Our target is a cyanobacterial protein of the TIGR03792 family. The site is built from helices, strands and loops, with aromatic and aliphatic side chains lying among charged ones, and the binder is a nanobody.

Here is the target: MTVVWASTPVNAEATRNPQPSMVIEWLKFRVEPAQRDRYLAVDDEIWTSALESYPGFLDKTTWLDPNHDDEVIFVIAWATREQWKAIPEADLEQINQRFDAALGFDYEMLESREFNVPAK

And here is the starting nanobody: EVQLVESGGGVVQPGGSLRLSCAASGFTFSDYEMSWVRQAPGKGPEWVSSITGNGGYILYADSVKGRFTISRDNSKNTLYLQMNSLRPEDTALYYCAKEDWSTYQRPDYSSQGTLVTVSS

The two are predicted to dock like this:
């Protein structure tokens, strides 16, 4: 099985976003309700701590939908899309392996979205 | 389950035209940016073009500008690539991609692609 993935190149990014602007990475996960507090603790210890060290990371917040006790939303603010996309994939894979090993239970990514934040 | 099925490839002479299609299922098609990516024999993947969910922004690699046109029909869940003025260097296996790259996970969507061969 051949899988081909390619991100939009940097020069194409400049055409899409003619001036750098803040972007939001919005992530939704499904987590067993009984495990949600542990999921958030391990995520903060491993994912949030690691991401804080990369250029362009601004903030990460957690949203919990009161109507879906098996969901977690992360909202990550990046100074520019270029900085967000520049994180080496090998680094991200290593962080994820550490996270999965520390977590010890299954979870599911349901959706990821990207939002531009207009300059004011 | 996300599925992407490419079609419309074939053998054409230089200067010829082909229209590629990508049938999508398993997700809300209109919510996602879509891309065409190609992989020539013995080379890595090369991004070709992208189109936003509502079609409001379109990007092309410099190598195809003016010759290729990306489009989508959200009522049919289908992505298109009209390829005109084809050159031998356009010979490649062409794939469509759902743009949902995430810091936490890089989704693995396998597909066969559709082969385009430009030769006299």
């Amino acid at each position: 099985m051949t899988v081909v993935w390619a991100s939009t190149p940097v020069n194409a990014e400049a055409t899409r976003n003619p001036q750098p602007s803040m972007v939001i990475e919005w992530l939704k996960f499904r987590v067993e309700p009984a495990q949600r507090d542990r999921y958030l603790a391990v995520d903060d210890e491993i994912w949030t701590s690691a991401l804080e060290s990369y250029p362009g990371f601004l903030d990460k917040t957690t949203w919990l939908d009161p109507n879906h006790d098996d969901e977690v939303i992360f909202v990550i603010a990046w100074a520019t899309r270029e900085q967000w996309k520049a994180i080496p994939e090998a680094d991200l894979e290593q962080i994820n392996q550490r996270f999965d090993a520390a977590l010890g239970f299954d979870y599911e990514m349901l959706e990821s979205r990207e939002f531009n934040v207009p300059a004011k | 389950e996300v599925q992407l099925v490419e079609s419309g490839g074939g053998v054409v002479q230089p200067g010829g035209s082909l229209r590629l299609s990508c049938a999508a299922s398993g997700f809300t098609f209109s919510d996602y940016e879509m891309s065409w990516v190609r992989q020539a024999p013995g080379k890595g993947p090369e991004w070709v073009s992208s189109i936003t969910g509502n079609g409001g922004y379109i990007l092309y690699a410099d190598s195809v500008k003016g010759r290729f046109t990306i489009s989508r029909d959200n009522s049919k869940n289908t992505l298109y690539l009209q390829m005109n003025s084809l050159r031998p260097e356009d010979t490649a296996l062409y794939y469509c991609a759902k743009e949902d790259w995430s810091t936490y996970q890089r989704p693995d969507y396998s597909s066969q692609g559709t082969l385009v061969t430009v030769s006299s």

Residues are numbered sequentially along each chain, not by an antibody scheme. Every structure and effect you will see is computed, and none has been confirmed by experiment. We compare each variant with the baseline, the best design up to that point.

We begin with Tyr109Gln, which makes essentially no difference to predicted binding. The binder's tyrosine rests against target Trp5, while glutamine only grazes target Thr2 and Val3. That aromatic contact seems to be worth little here, and the baseline stays.

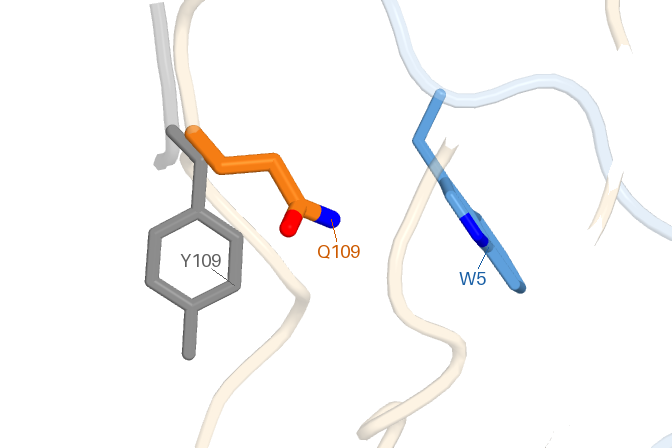
Tyr109Gln beside target Trp5, with the old side chain in gray, the new one in orange and the target in blue. In every panel, a dashed line is a polar contact in that particular model; the text follows the consensus of the predictions, so the two can differ.

All told, the Thr103Met variant is predicted to bind far more weakly. Threonine hydrogen-bonds to target Glu25 and Trp84 and nestles against target Leu51 and Leu92. With methionine, the binder cannot be placed reliably. The position probably needs something small and polar, so we keep threonine.

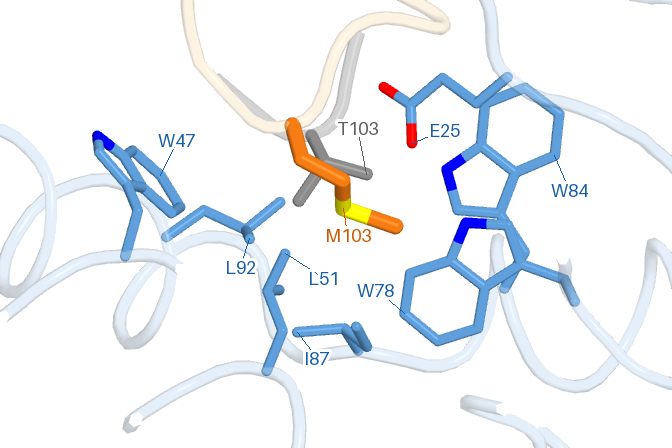
Thr103Met among target Glu25, Leu51, Trp84 and Leu92.

The computed effect of Asp100Leu on binding is detrimental. Aspartate merely brushes target Ser112, and the variant's placement is uncertain, so the contacts do not explain the loss.

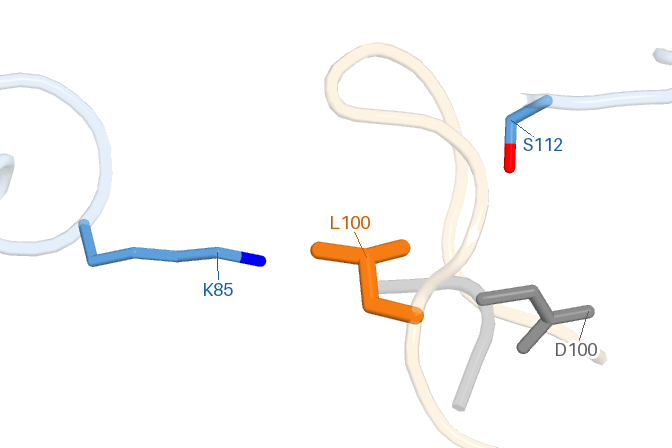
Asp100Leu laid onto the earlier pose, near target Lys85 and Ser112.

With Tyr104Met, the modelled complex seems more loosely bound. The tyrosine lies among target Leu27, Phe29, Trp47 and Phe74 and hydrogen-bonds to target Asp43 and Lys60. Methionine yields no dependable pose. It is hydrophobic, but presumably cannot replace a ring tipped with a hydroxyl.

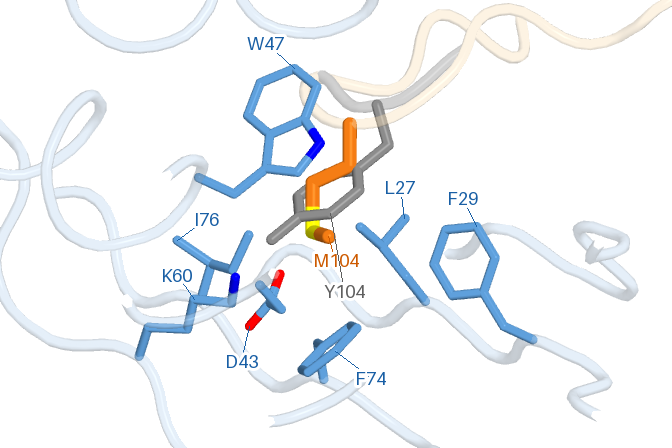
Tyr104Met among target Leu27, Phe29, Asp43, Trp47, Lys60 and Phe74.

With Asp100Met/Asp108Glu in place, the binder is expected to bind worse. The aspartates only skim target Ser112 and Val3, respectively, and the variant has no trustworthy pose. We cannot say which change is responsible, or why.

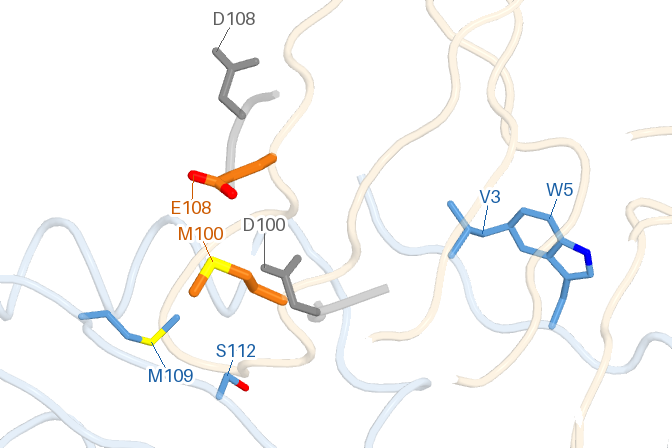
Asp100Met/Asp108Glu near target Val3, Trp5, Met109 and Ser112.

Pro107Leu makes predicted binding worse. Proline has no lasting contact with the target, yet with leucine the pose becomes uncertain. Proline restricts the backbone, so it may help shape the binder loop that carries Thr103 and Tyr104.

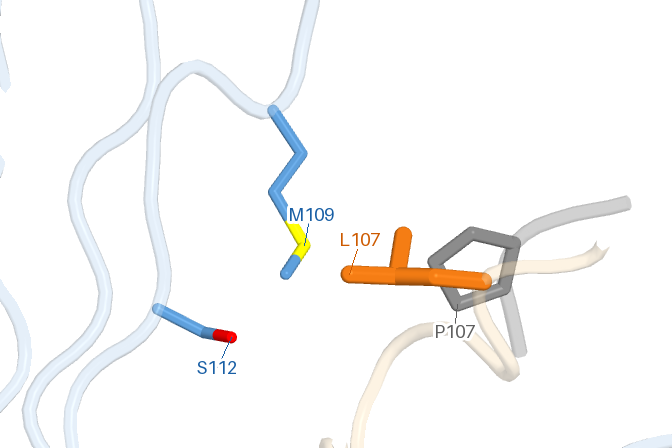
Pro107Leu near target Met109 and Ser112.

Overall, the Leu59Trp variant is predicted to bind more strongly. Leucine lies against target Ala12, Thr15 and Arg16; with tryptophan, the binder shifts and this position meets target Arg81 and Glu82. A broad ring may suit the long carbon stems of those helical residues. Binder Glu33 gains a salt bridge to target Arg81 but also approaches the like charge of target Glu114, while binder Trp101 loses its contacts with target Trp84 and Glu89. This becomes our baseline.

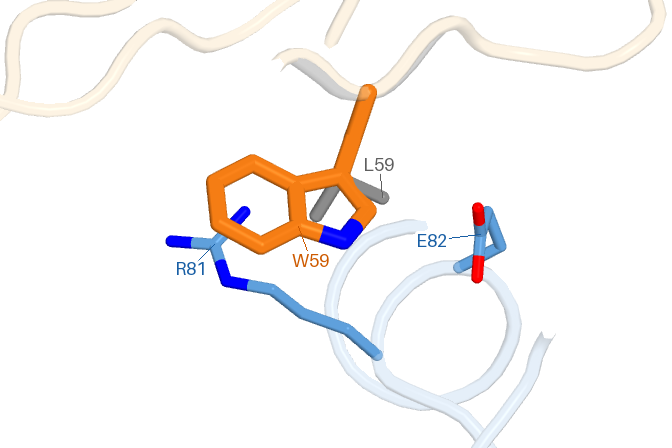
Leu59Trp by target Arg81 and Glu82, with the old binder laid onto the new pose.

The predicted effect of Ile51Tyr/Glu99Asp is favorable. Isoleucine makes no persistent contact, whereas tyrosine hydrogen-bonds to target Arg16. The shorter acid at 99 keeps the salt bridge to target Lys85, and binder Trp101 regains target Trp84, Glu89 and Leu92. We cannot divide the credit, and both changes go forward.

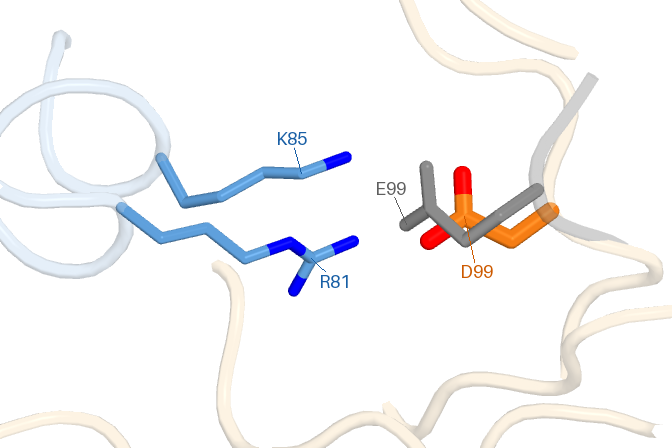
Glu99Asp beside target Arg81 and Lys85.

With Gly56Asp/Trp59Leu, the modelled complex seems far more loosely bound. Position 56 hardly reaches target Arg16 either way, but leucine gives up tryptophan's contact with target Arg81. The pose moves, and binder Trp47 leaves target Glu82 and Lys85. Losing the ring is a plausible cause, although this pair does not isolate it.

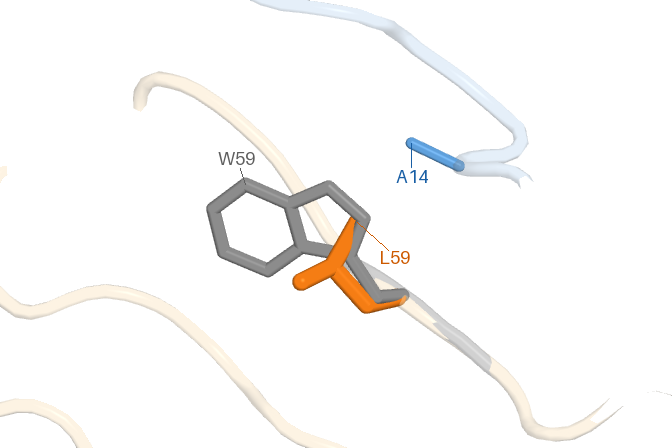
Trp59Leu near target Ala14, with the old binder laid onto the new pose.

With Ile58Gln/Ser102Tyr in place, we expect worse binding. Position 58 trades a backbone hydrogen bond with target Arg16 for a glancing touch on target Asn17. Tyrosine presses against target Glu25, Leu27, Trp84, Ser112 and Arg113, where serine makes only light contact, but binder Trp101 loses its packing on target Trp84 and Lys85. The added bulk may disturb that neighbor. Neither change is kept.

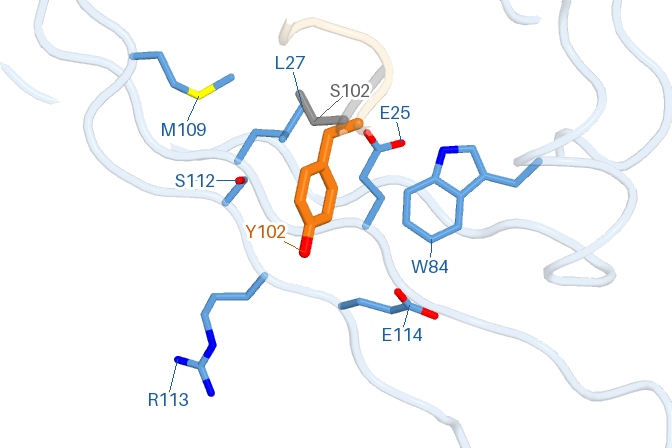
Ser102Tyr among target Glu25, Leu27, Trp84, Ser112 and Arg113.

Tyr57Thr/Ser102Asn makes the nanobody bind worse in the prediction. Asparagine settles against target Leu27 and Ser112, while threonine loses the tyrosine's contact with target Pro18. Either the lost ring or the larger residue at 102 could be the cost.

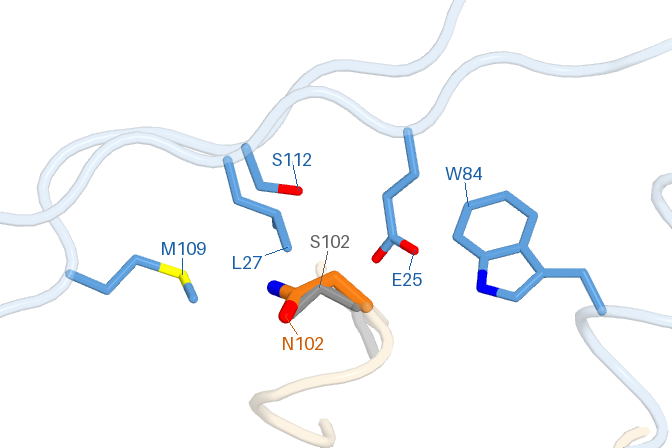
Ser102Asn near target Glu25, Leu27 and Ser112.

Taken together, Trp101Val/Tyr109His gives weaker predicted binding. Tryptophan spans target Trp84, Lys85 and Leu92 and hydrogen-bonds to target Glu89; valine scarcely reaches that surface. Histidine keeps the hydrogen bond that binder Tyr109 now makes to target Glu89, but loses the packing. The pose shifts, and salt bridges to target Lys85 and Glu93 disappear. Both rings may matter, with tryptophan the likelier anchor.

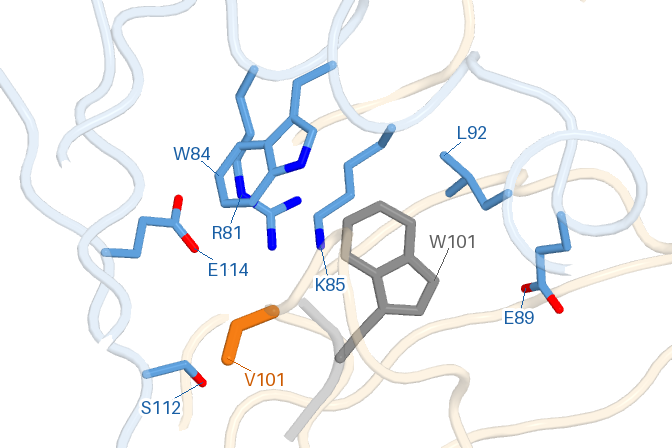
Trp101Val beside target Trp84, Lys85, Glu89 and Leu92.

The modelled effect of Tyr57Ser is detrimental. Serine retains a hydroxyl but loses the contact with target Pro18. Aromatic rings often stack well on proline, and this single change suggests that the ring is useful.

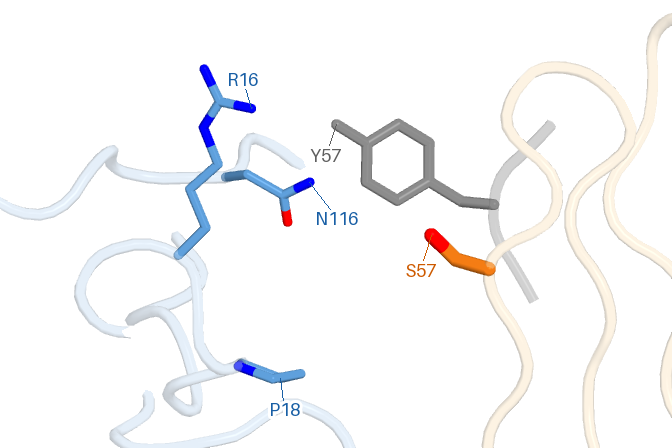
Tyr57Ser near target Arg16, Pro18 and Asn116.

With Tyr51Arg/Tyr104Val, the predicted complex seems looser. Arginine loses the hydrogen bond to target Arg16. Valine still touches target Leu27, Phe29 and Trp47, but loses target Phe74 and the hydrogen bonds to target Asp43 and Lys60. This fits the idea that hydrophobic contact alone is insufficient at 104, though either change could contribute.

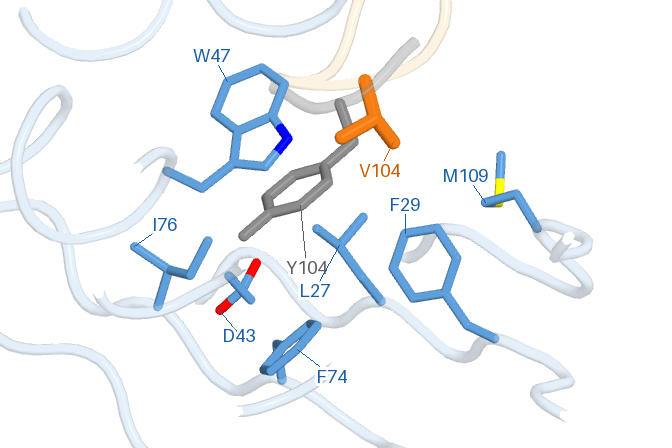
Tyr104Val among target Leu27, Phe29, Asp43, Trp47 and Phe74.

With Glu33Leu in place, the binder is expected to bind better. Glutamate forms a salt bridge with target Arg81 but sits close to target Glu114, while leucine only brushes both. Relieving the repulsion plausibly outweighs losing the bridge, so judge a charge by all its neighbors. This is the new baseline.

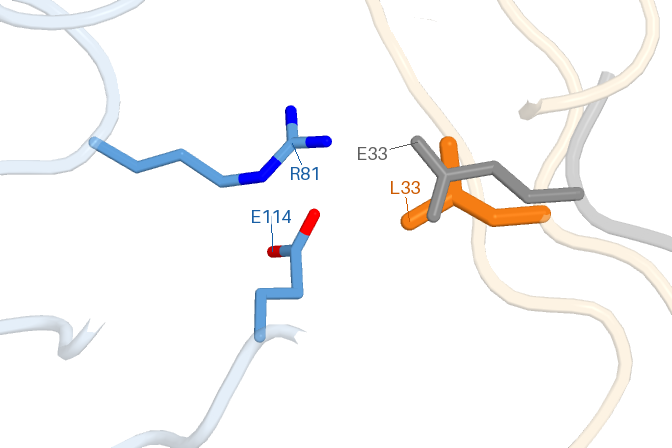
Glu33Leu beside target Arg81 and Glu114.

Tyr57His/Thr103His makes predicted binding much worse. Binder Tyr57 now only grazes target Pro18 and Asn116, whereas binder Thr103 still hydrogen-bonds to target Glu25 and Trp84. The variant cannot be positioned with confidence. As with methionine, a larger residue at 103 may not fit, though the change at 57 could add to the loss.

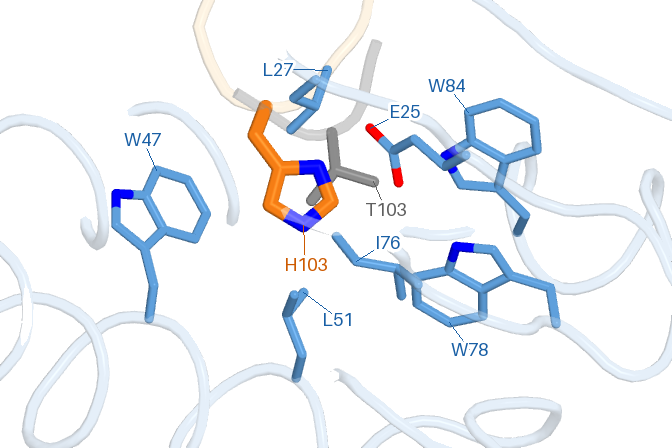
Thr103His among target Glu25, Trp47, Leu51 and Trp84.

All told, the Trp59Leu variant is predicted to bind far more weakly. Leucine still touches target Arg81, and target Glu82 as well, but binder Ser50 loses its hydrogen bond to that arginine, and binder Trp101 loses target Trp84 and Glu89. With the change isolated, we can infer that the large ring supports contacts beyond its own. Tryptophan stays.

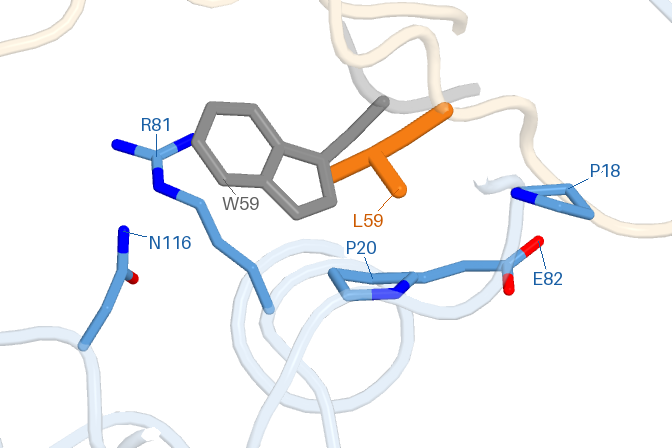
Trp59Leu near target Pro18, Arg81 and Glu82.

The best design therefore carries Glu33Leu/Ile51Tyr/Leu59Trp/Glu99Asp. Its interface is modelled with confidence, and it is predicted to bind far better than the starting nanobody.

Here is its sequence: EVQLVESGGGVVQPGGSLRLSCAASGFTFSDYLMSWVRQAPGKGPEWVSSYTGNGGYIWYADSVKGRFTISRDNSKNTLYLQMNSLRPEDTALYYCAKDDWSTYQRPDYSSQGTLVTVSS

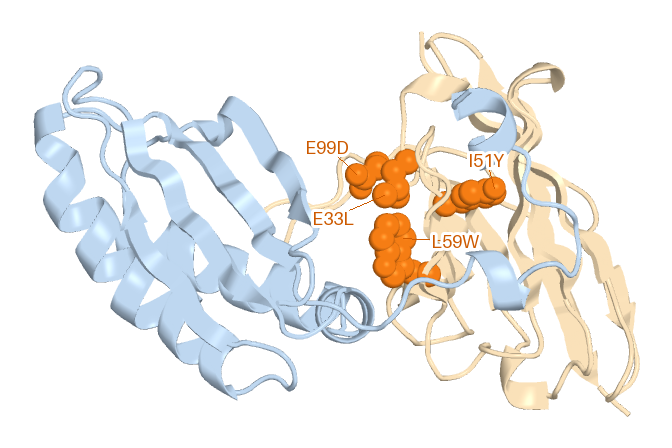
The whole final complex, with the target in pale blue, the binder in pale orange and side chains that differ from the start as orange spheres.

So what does this target want? The predictions favor a binder loop with tryptophan at 101 against the target's Trp84, Lys85 and Leu92, a small hydrogen-bonding threonine at 103 for target Glu25 and Trp84, and tyrosine at 104 to fill a hydrophobic pocket while reaching target Asp43 and Lys60. Binder Arg106 adds a salt bridge to target Glu93, and binder Tyr109 engages target Glu89. Outside that loop, they favor tryptophan at 59 against target Arg81, tyrosine at 57, and an uncharged leucine at 33. Binder Tyr51 and Asp99 are supported only as a pair.

The predictions argue against enlarging 103, and perhaps 102, against giving up the rings at 57, 59, 104 and probably 101, and against an acid at 33 beside target Glu114. They also favor keeping binder Asp100 and Pro107, even though these show little contact with the target.